# Mutating a minibinder against a DUF4375 protein

The target was a DUF4375 domain-containing protein from Bacteroidota.

Target sequence: MNLLLPTHATSNLGIRLNLKLIVYLKDPEKVLKLNDSIYYTSWKDYFYNLLLHNYFFPDTAYELIGFTKDNDILYCIVQQVYVAITENTDLNQVKTFLTQNGFENNRNNDYISPELGIILEDLHDENVLTRNEILYFIDTVFYLTEKFWAEE

Starting binder: QFFFFTKIPDLKKHIRKVVRKQLKVWTKPFVEFLIEYARENGLSTDEAKELLALVDDLDDDSEEVEEMAEEAEEELEEIEEEAR

Modelled complex:
Amino acid sequence: MNLLLPTHATSNLGIRLNLKLIVYLKDPEKVLKLNDSIYYTSWKDYFYNLLLHNYFFPDTAYELIGFTKDNDILYCIVQQVYVAITENTDLNQVKTFLTQNGFENNRNNDYISPELGIILEDLHDENVLTRNEILYFIDTVFYLTEKFWAEE
Amino acid sequence: QFFFFTKIPDLKKHIRKVVRKQLKVWTKPFVEFLIEYARENGLSTDEAKELLALVDDLDDDSEEVEEMAEEAEEELEEIEEEAR
């Protein structure tokens, strides 16, 4: 069973409790994602995460659809292109791409740009998909340090 | 497929400019949702405080933002009155 068509939904969106649920929309080339902000200090920080994704990976940019609250959990509803994979993602290719763009691999699948003050976490092969030899970052986790906000 | 970020001059400043502008675009419908939801269901104290912080961060003197801030303050006042 995949997360694109959850069978236990009580709303049009069918989302229950988890951060990374995906539901199928009328447009077969797009997916709807519902996310809460549970891993971020504030909704502002969570929005920065989504907006940094759109800045760095515009080919898989999130489109804001709206918001909903279900069982006391507040969700941000976004739409994103569906990426049909053609091969498994080579994490060495991901590392090469990111290091060429100034992100250093810290440990596991976590990256940091010390110059920018940007942290990019959890880039495993479920969050970076490969179609026709092209990498698509579909689920990114960004954090900002004080250096990002510092002038110069 | 290949994005070379190092070709953008003053990259950090450019990122901050773009995302701060877009934060306003995303924050507005969030504030509207919270106000509408609060009218029928109420907000938690933490949600109400975050709503006011987001409106304050917009730092925009447009009539629309001022109306949103006023509505958020009214909801917070109702929450505090009900807690008494």

All structures and outcomes below were computed, and none was confirmed by experiment.

## Trial 1: K12E+F33M

Binder K12 touched target L116 and F148 and hydrogen-bonded to K147's backbone, while binder F33 lay against target F67, T68 and L74. With K12E+F33M in place, predicted binding fell sharply. E12 only grazed the target, M33 moved to target L64, I65 and G66, and the binder shifted. Either mutation could have dislodged it.

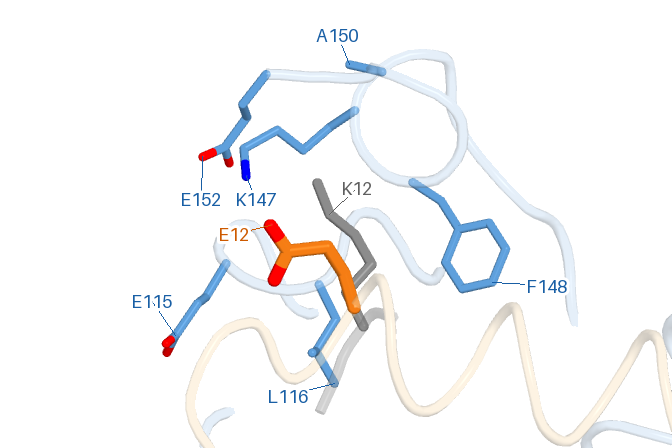
K12E, old side chain gray and new orange, with target L116, K147 and F148 in blue. Here and below, any dashes link polar atoms that lie close in one sampled model; the description keeps to bonds found in a majority of the models.

## Trial 2: L11M+R16G

Binder L11 touched target Y55 and L116. Binder R16 engaged target F148, W149 and A150 and formed a salt bridge with E151. Predicted binding was essentially unaffected by the pair. M11 kept leucine's partners while G16 lost nearly everything, suggesting the arginine was dispensable.

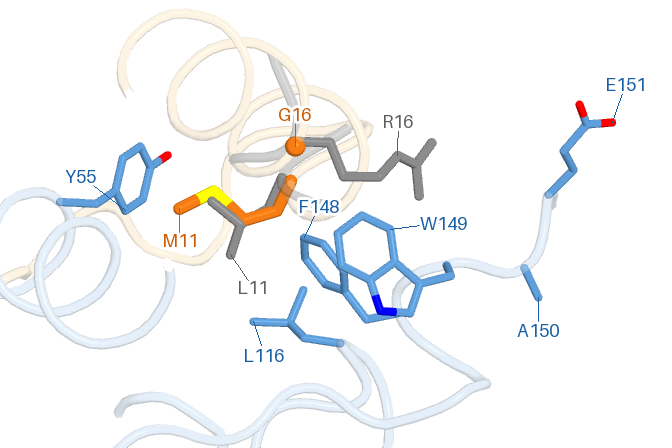
L11M+R16G with target Y55, L116, F148 and E151.

## Trial 3: R16Q+W26Y

Binder R16 reached target F148 through E151, and binder W26 covered target F47, L50, L51, Y62, L64 and V78. The predicted call was better, and this became the parent sequence. Q16 kept a hydrogen bond to target F148's backbone. Y26 gave up target Y62 and V78 but hydrogen-bonded to N54. The smaller ring may have fitted better, though neither mutation was tested alone.

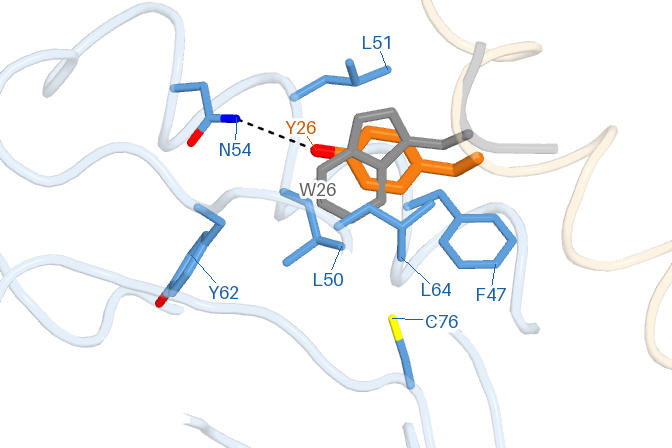
W26Y with target F47, L50, L51, N54 and L64.

## Trial 4: R20Y+F33M

Binder R20 rested on target W149, and binder F33 on target F67, T68 and L74. Upon mutation, the complex was predicted to form far less readily. Y20 still met target W149, but M33 lost target T68. A flexible methionine probably replaced the flat ring poorly.

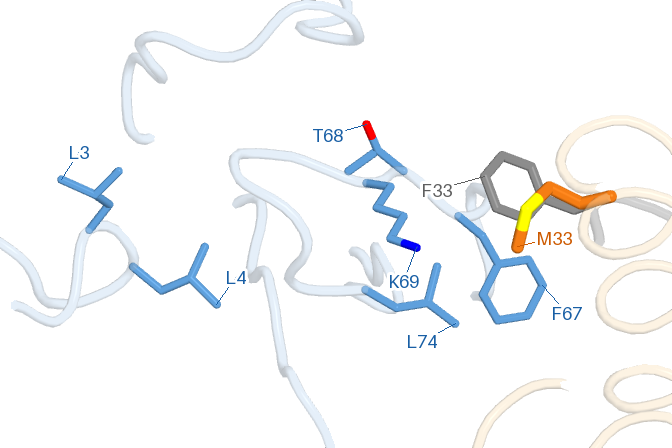
F33M with target F67, T68, K69 and L74.

## Trial 5: F5H+R20Q

Binder F5, in a loop, touched target F56 and made a backbone hydrogen bond to N101. Binder R20 touched target W149. With both mutations in place, modelled binding stayed about level. H5 had no stable contact and Q20 kept its partner, so the phenylalanine seemed expendable.

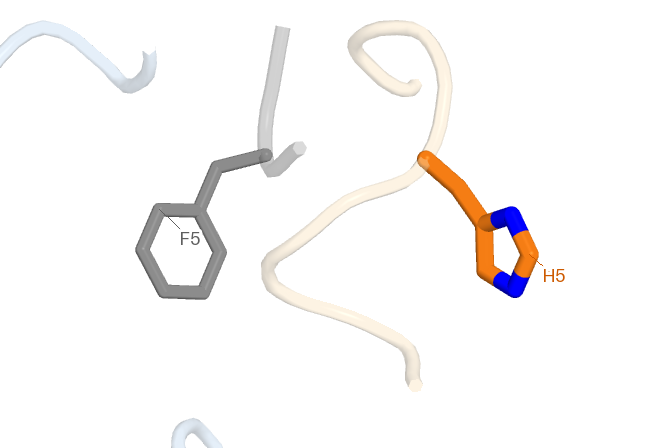
F5H, with the old binder overlaid on the new pose and no target residue near enough to draw.

## Trial 6: L23Y+F33I

Binder L23 sat against target K44, Y48 and L51, and binder F33 against the target strands. Predicted binding was diminished by these mutations. Y23 added target F47, but I33 only brushed target F67. The loss on the strands likely outweighed any benefit from tyrosine.

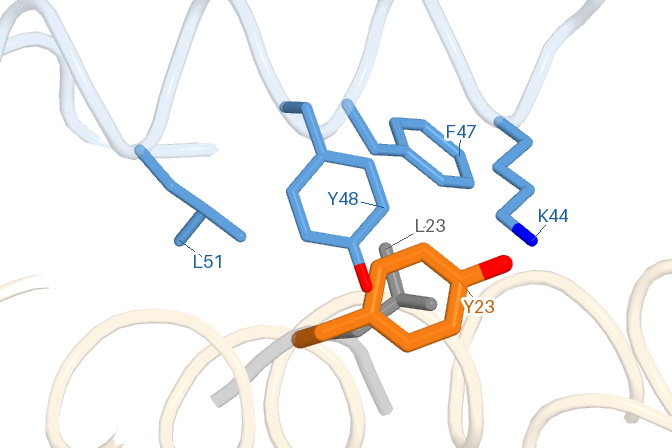
L23Y with target K44, F47, Y48 and L51.

## Trial 7: V25I+F33L

Binder V25 grazed target L64, while binder F33 spanned target F67, T68 and L74. The computed verdict was far worse. I25 made no lasting contact, and L33 reached only target F67. Hydrophobicity without the ring's breadth was apparently insufficient.

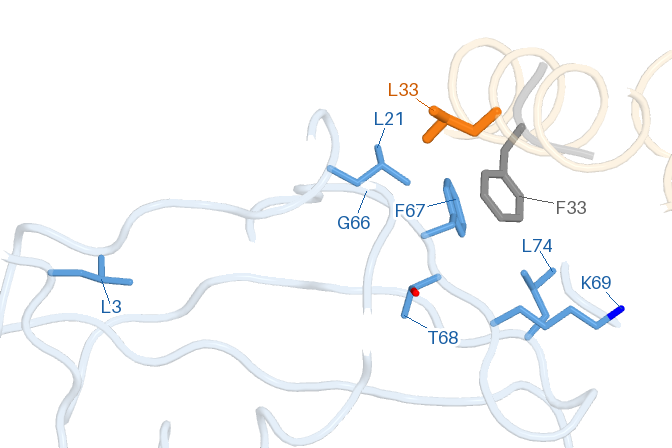
F33L with target F67, T68 and L74.

## Trial 8: F30M+E50P

Binder F30 nestled among target W43, F47, F67 and L74. E50, on the binder's second helix, hydrogen-bonded to target W43's backbone. After these mutations, the modelled complex formed much less readily. The binder shifted, leaving M30 on target L64 and P50 without the hydrogen bond. Losing the ring and putting proline in a helix could both have contributed.

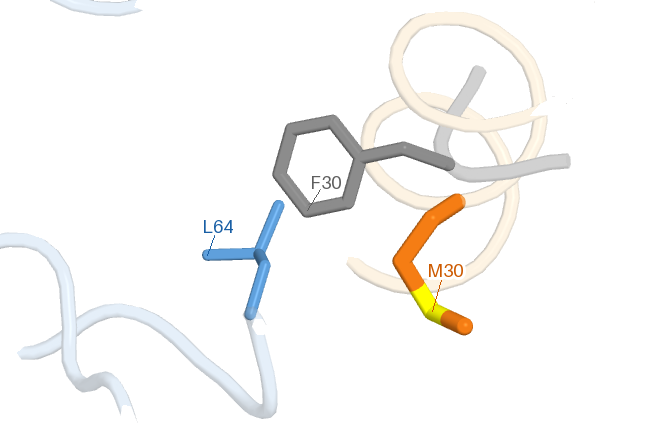
F30M with target L64, the old binder overlaid on the new pose.

## Trial 9: L11Q+F33V

Binder L11 contacted target Y55 and L116, and binder F33 contacted target F67, T68 and L74. With L11Q+F33V in place, predicted binding fell. Q11 retained only target L116, and V33 only target F67. Both probably covered less nonpolar surface.

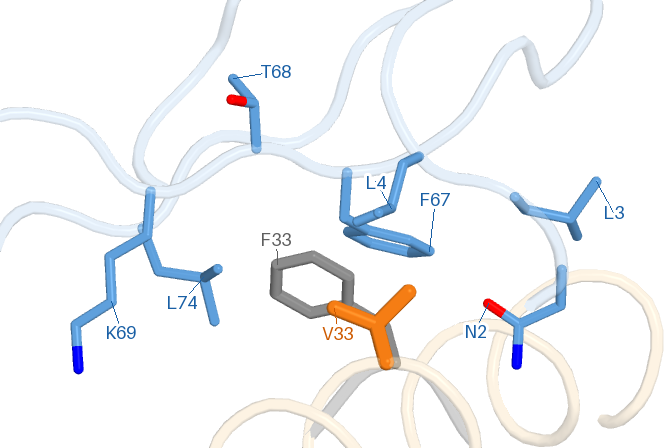
F33V with target F67, T68 and L74.

## Trial 10: L34F+Y37E

Binder L34 skimmed target L74, and binder Y37 leaned on target K69. Modelled binding was reduced by the pair. F34 settled against target L74, but E37 hardly reached the lysine. An opposite charge may have been a poor substitute for a ring lying along that side chain.

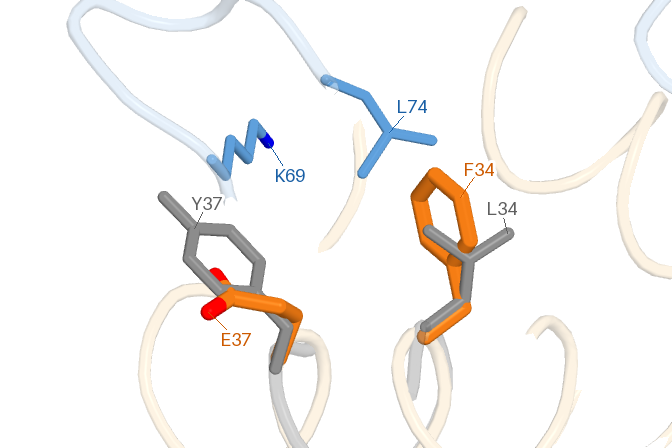
L34F+Y37E with target K69 and L74.

## Trial 11: F5I+L23F

Binder F5 contacted target F56 and N101, and binder L23 contacted target K44, Y48 and L51. The prediction came out better, and both mutations joined the parent sequence. I5 made little contact, whereas F23 kept leucine's partners and added target F47, as did binder L58. Fuller packing against the aromatic target helix was the likelier explanation, though it was not isolated.

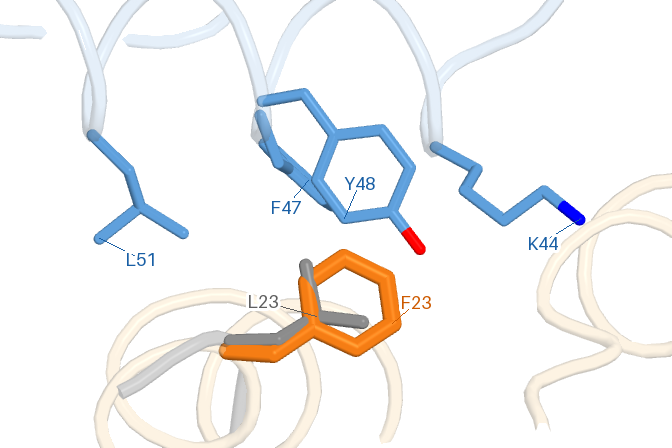
L23F with target K44, F47, Y48 and L51.

## Trial 12: V19I+Y26F

Binder V19 touched target Y48, and binder Y26 combined nonpolar packing with a hydrogen bond to target N54. Upon V19I+Y26F, the predicted complex formed about as readily. I19 added target L51 and L52, while F26 kept the packing without the bond. Either both changes mattered little or they cancelled out.

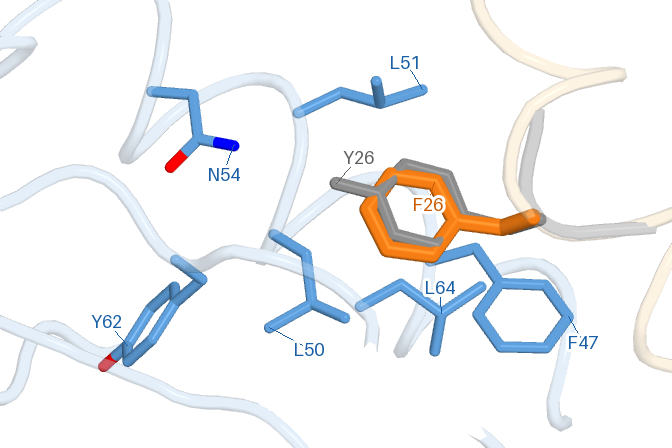
Y26F with target F47, L50, L51, N54 and L64.

## Trial 13: L11R+F30M

Binder L11 met target Y55 and L116, and binder F30 met target W43, F47, F67 and L74. With both replaced, expected binding dropped steeply. R11 traded target Y55 for a salt bridge to E115, and binder I15 lost target F56. M30 kept all the ring's partners, so the contacts did not clearly explain so large a drop.

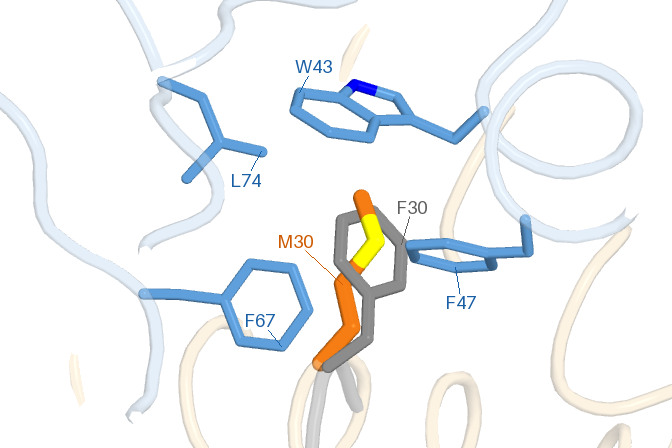
F30M with target W43, F47, F67 and L74.

## Trial 14: Q1H+F30Y

Binder Q1 hydrogen-bonded to target L135's backbone, and binder F30 occupied the pocket beside target W43. Predicted binding was greatly diminished by the pair. H1 lost its bond, while Y30 kept the pocket contacts and hydrogen-bonded to target W43. Burying a hydroxyl may have cost more than that bond repaid, although Q1H could share the blame.

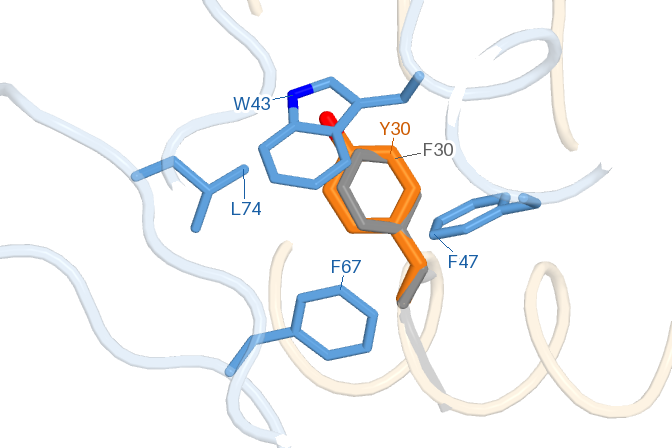
F30Y with target W43, F47, F67 and L74.

## Trial 15: I8P+P29M

Binder I8, in a loop, grazed target Y55, and P29, within the binder's first helix, touched target L64. The computed call was better, making this the parent sequence. Both positions kept their contacts, while binder F3 gained target F57 and F97. Proline may have stiffened the loop while methionine regularized the helix, but the local contacts gave no explanation.

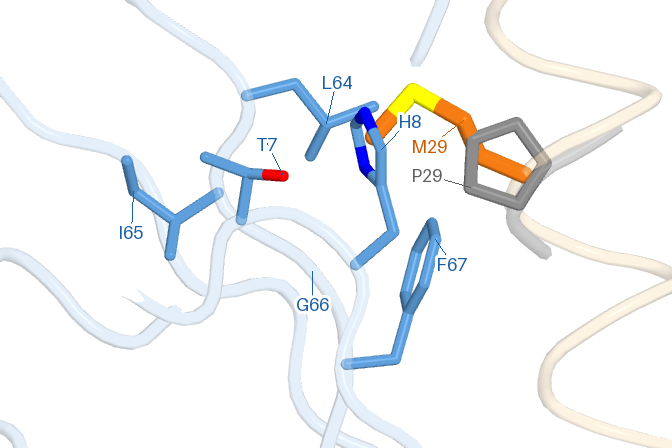
P29M with target L64, I65, G66 and F67.

## Trial 16: P8L+Q22E

Binder P8 lightly touched target Y55, and binder Q22 lay on target L51. After mutation, the complex was predicted to form about as readily. L8 had no persistent contact, and E22 kept its partner. Proline at position 8 therefore seemed inessential.

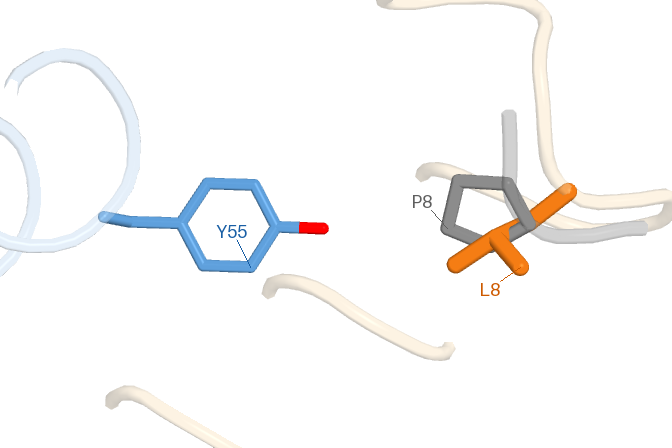
P8L with target Y55.

## Trial 17: F23L+M29P

Binder F23 touched target K44, F47, Y48 and L51, and binder M29 touched target L64. With the starting residues restored, predicted binding fell. L23 lost target F47, while P29 kept its contact. This suggested that F23, M29 or both had contributed to the earlier gains.

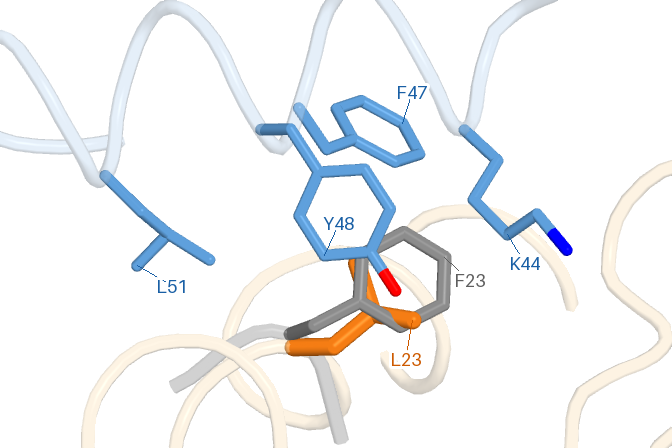
F23L with target K44, F47, Y48 and L51.

## Trial 18: F30H+L34Y

Binder F30 sat among target W43, F47, F67 and L74, and binder L34 only brushed the last of these. Computed binding was weakened by the pair. H30 lost target L74, which Y34 picked up. The smaller, more polar histidine probably suited this greasy pocket less well.

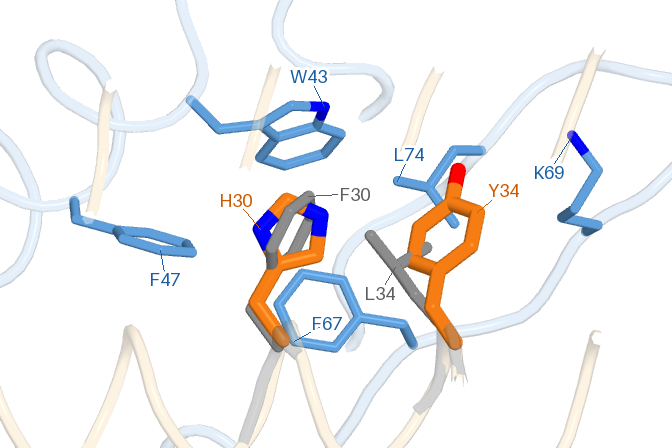
F30H+L34Y with target W43, F47, F67 and L74.

## The best design and what this target wants

The best design came from trial 15 and carried F5I+I8P+R16Q+L23F+W26Y+P29M. It was predicted to bind far better than the start, with a confidently modelled interface.

Final sequence: QFFFITKPPDLKKHIQKVVRKQFKVYTKMFVEFLIEYARENGLSTDEAKELLALVDDLDDDSEEVEEMAEEAEEELEEIEEEAR

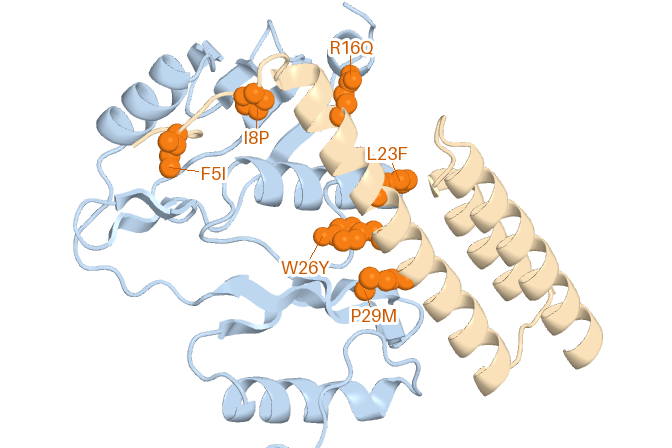
The final complex, with the target pale blue, the binder pale orange and side chains that differ from the start as orange spheres.

The predictions favored an aromatic face on the binder's first helix. F30 sat among target W43, F47, F67 and L74, and binder F33 covered the adjoining strands. Every trial replacing either fared worse, though always with another mutation present. The favored design also had phenylalanine at 23 against target F47 and Y48, a single ring at 26 against target L50 and L51, methionine at 29, and tyrosine at 37 beside target K69.

Earlier in that helix, nonpolar L11 and I15 covered target Y55 and L116, and binder K12 and Q16 hydrogen-bonded to the target backbone around F148. In the binder's opening loop, F3 lay among target F56, F57, F97 and F103. Binder positions 5, 8, 16 and 22 appeared tolerant.

The predictions argued against aliphatic residues at 33, against methionine or polar rings at 30 and, less certainly, against helical prolines at 29 or 50 and glutamate at 12 or 37.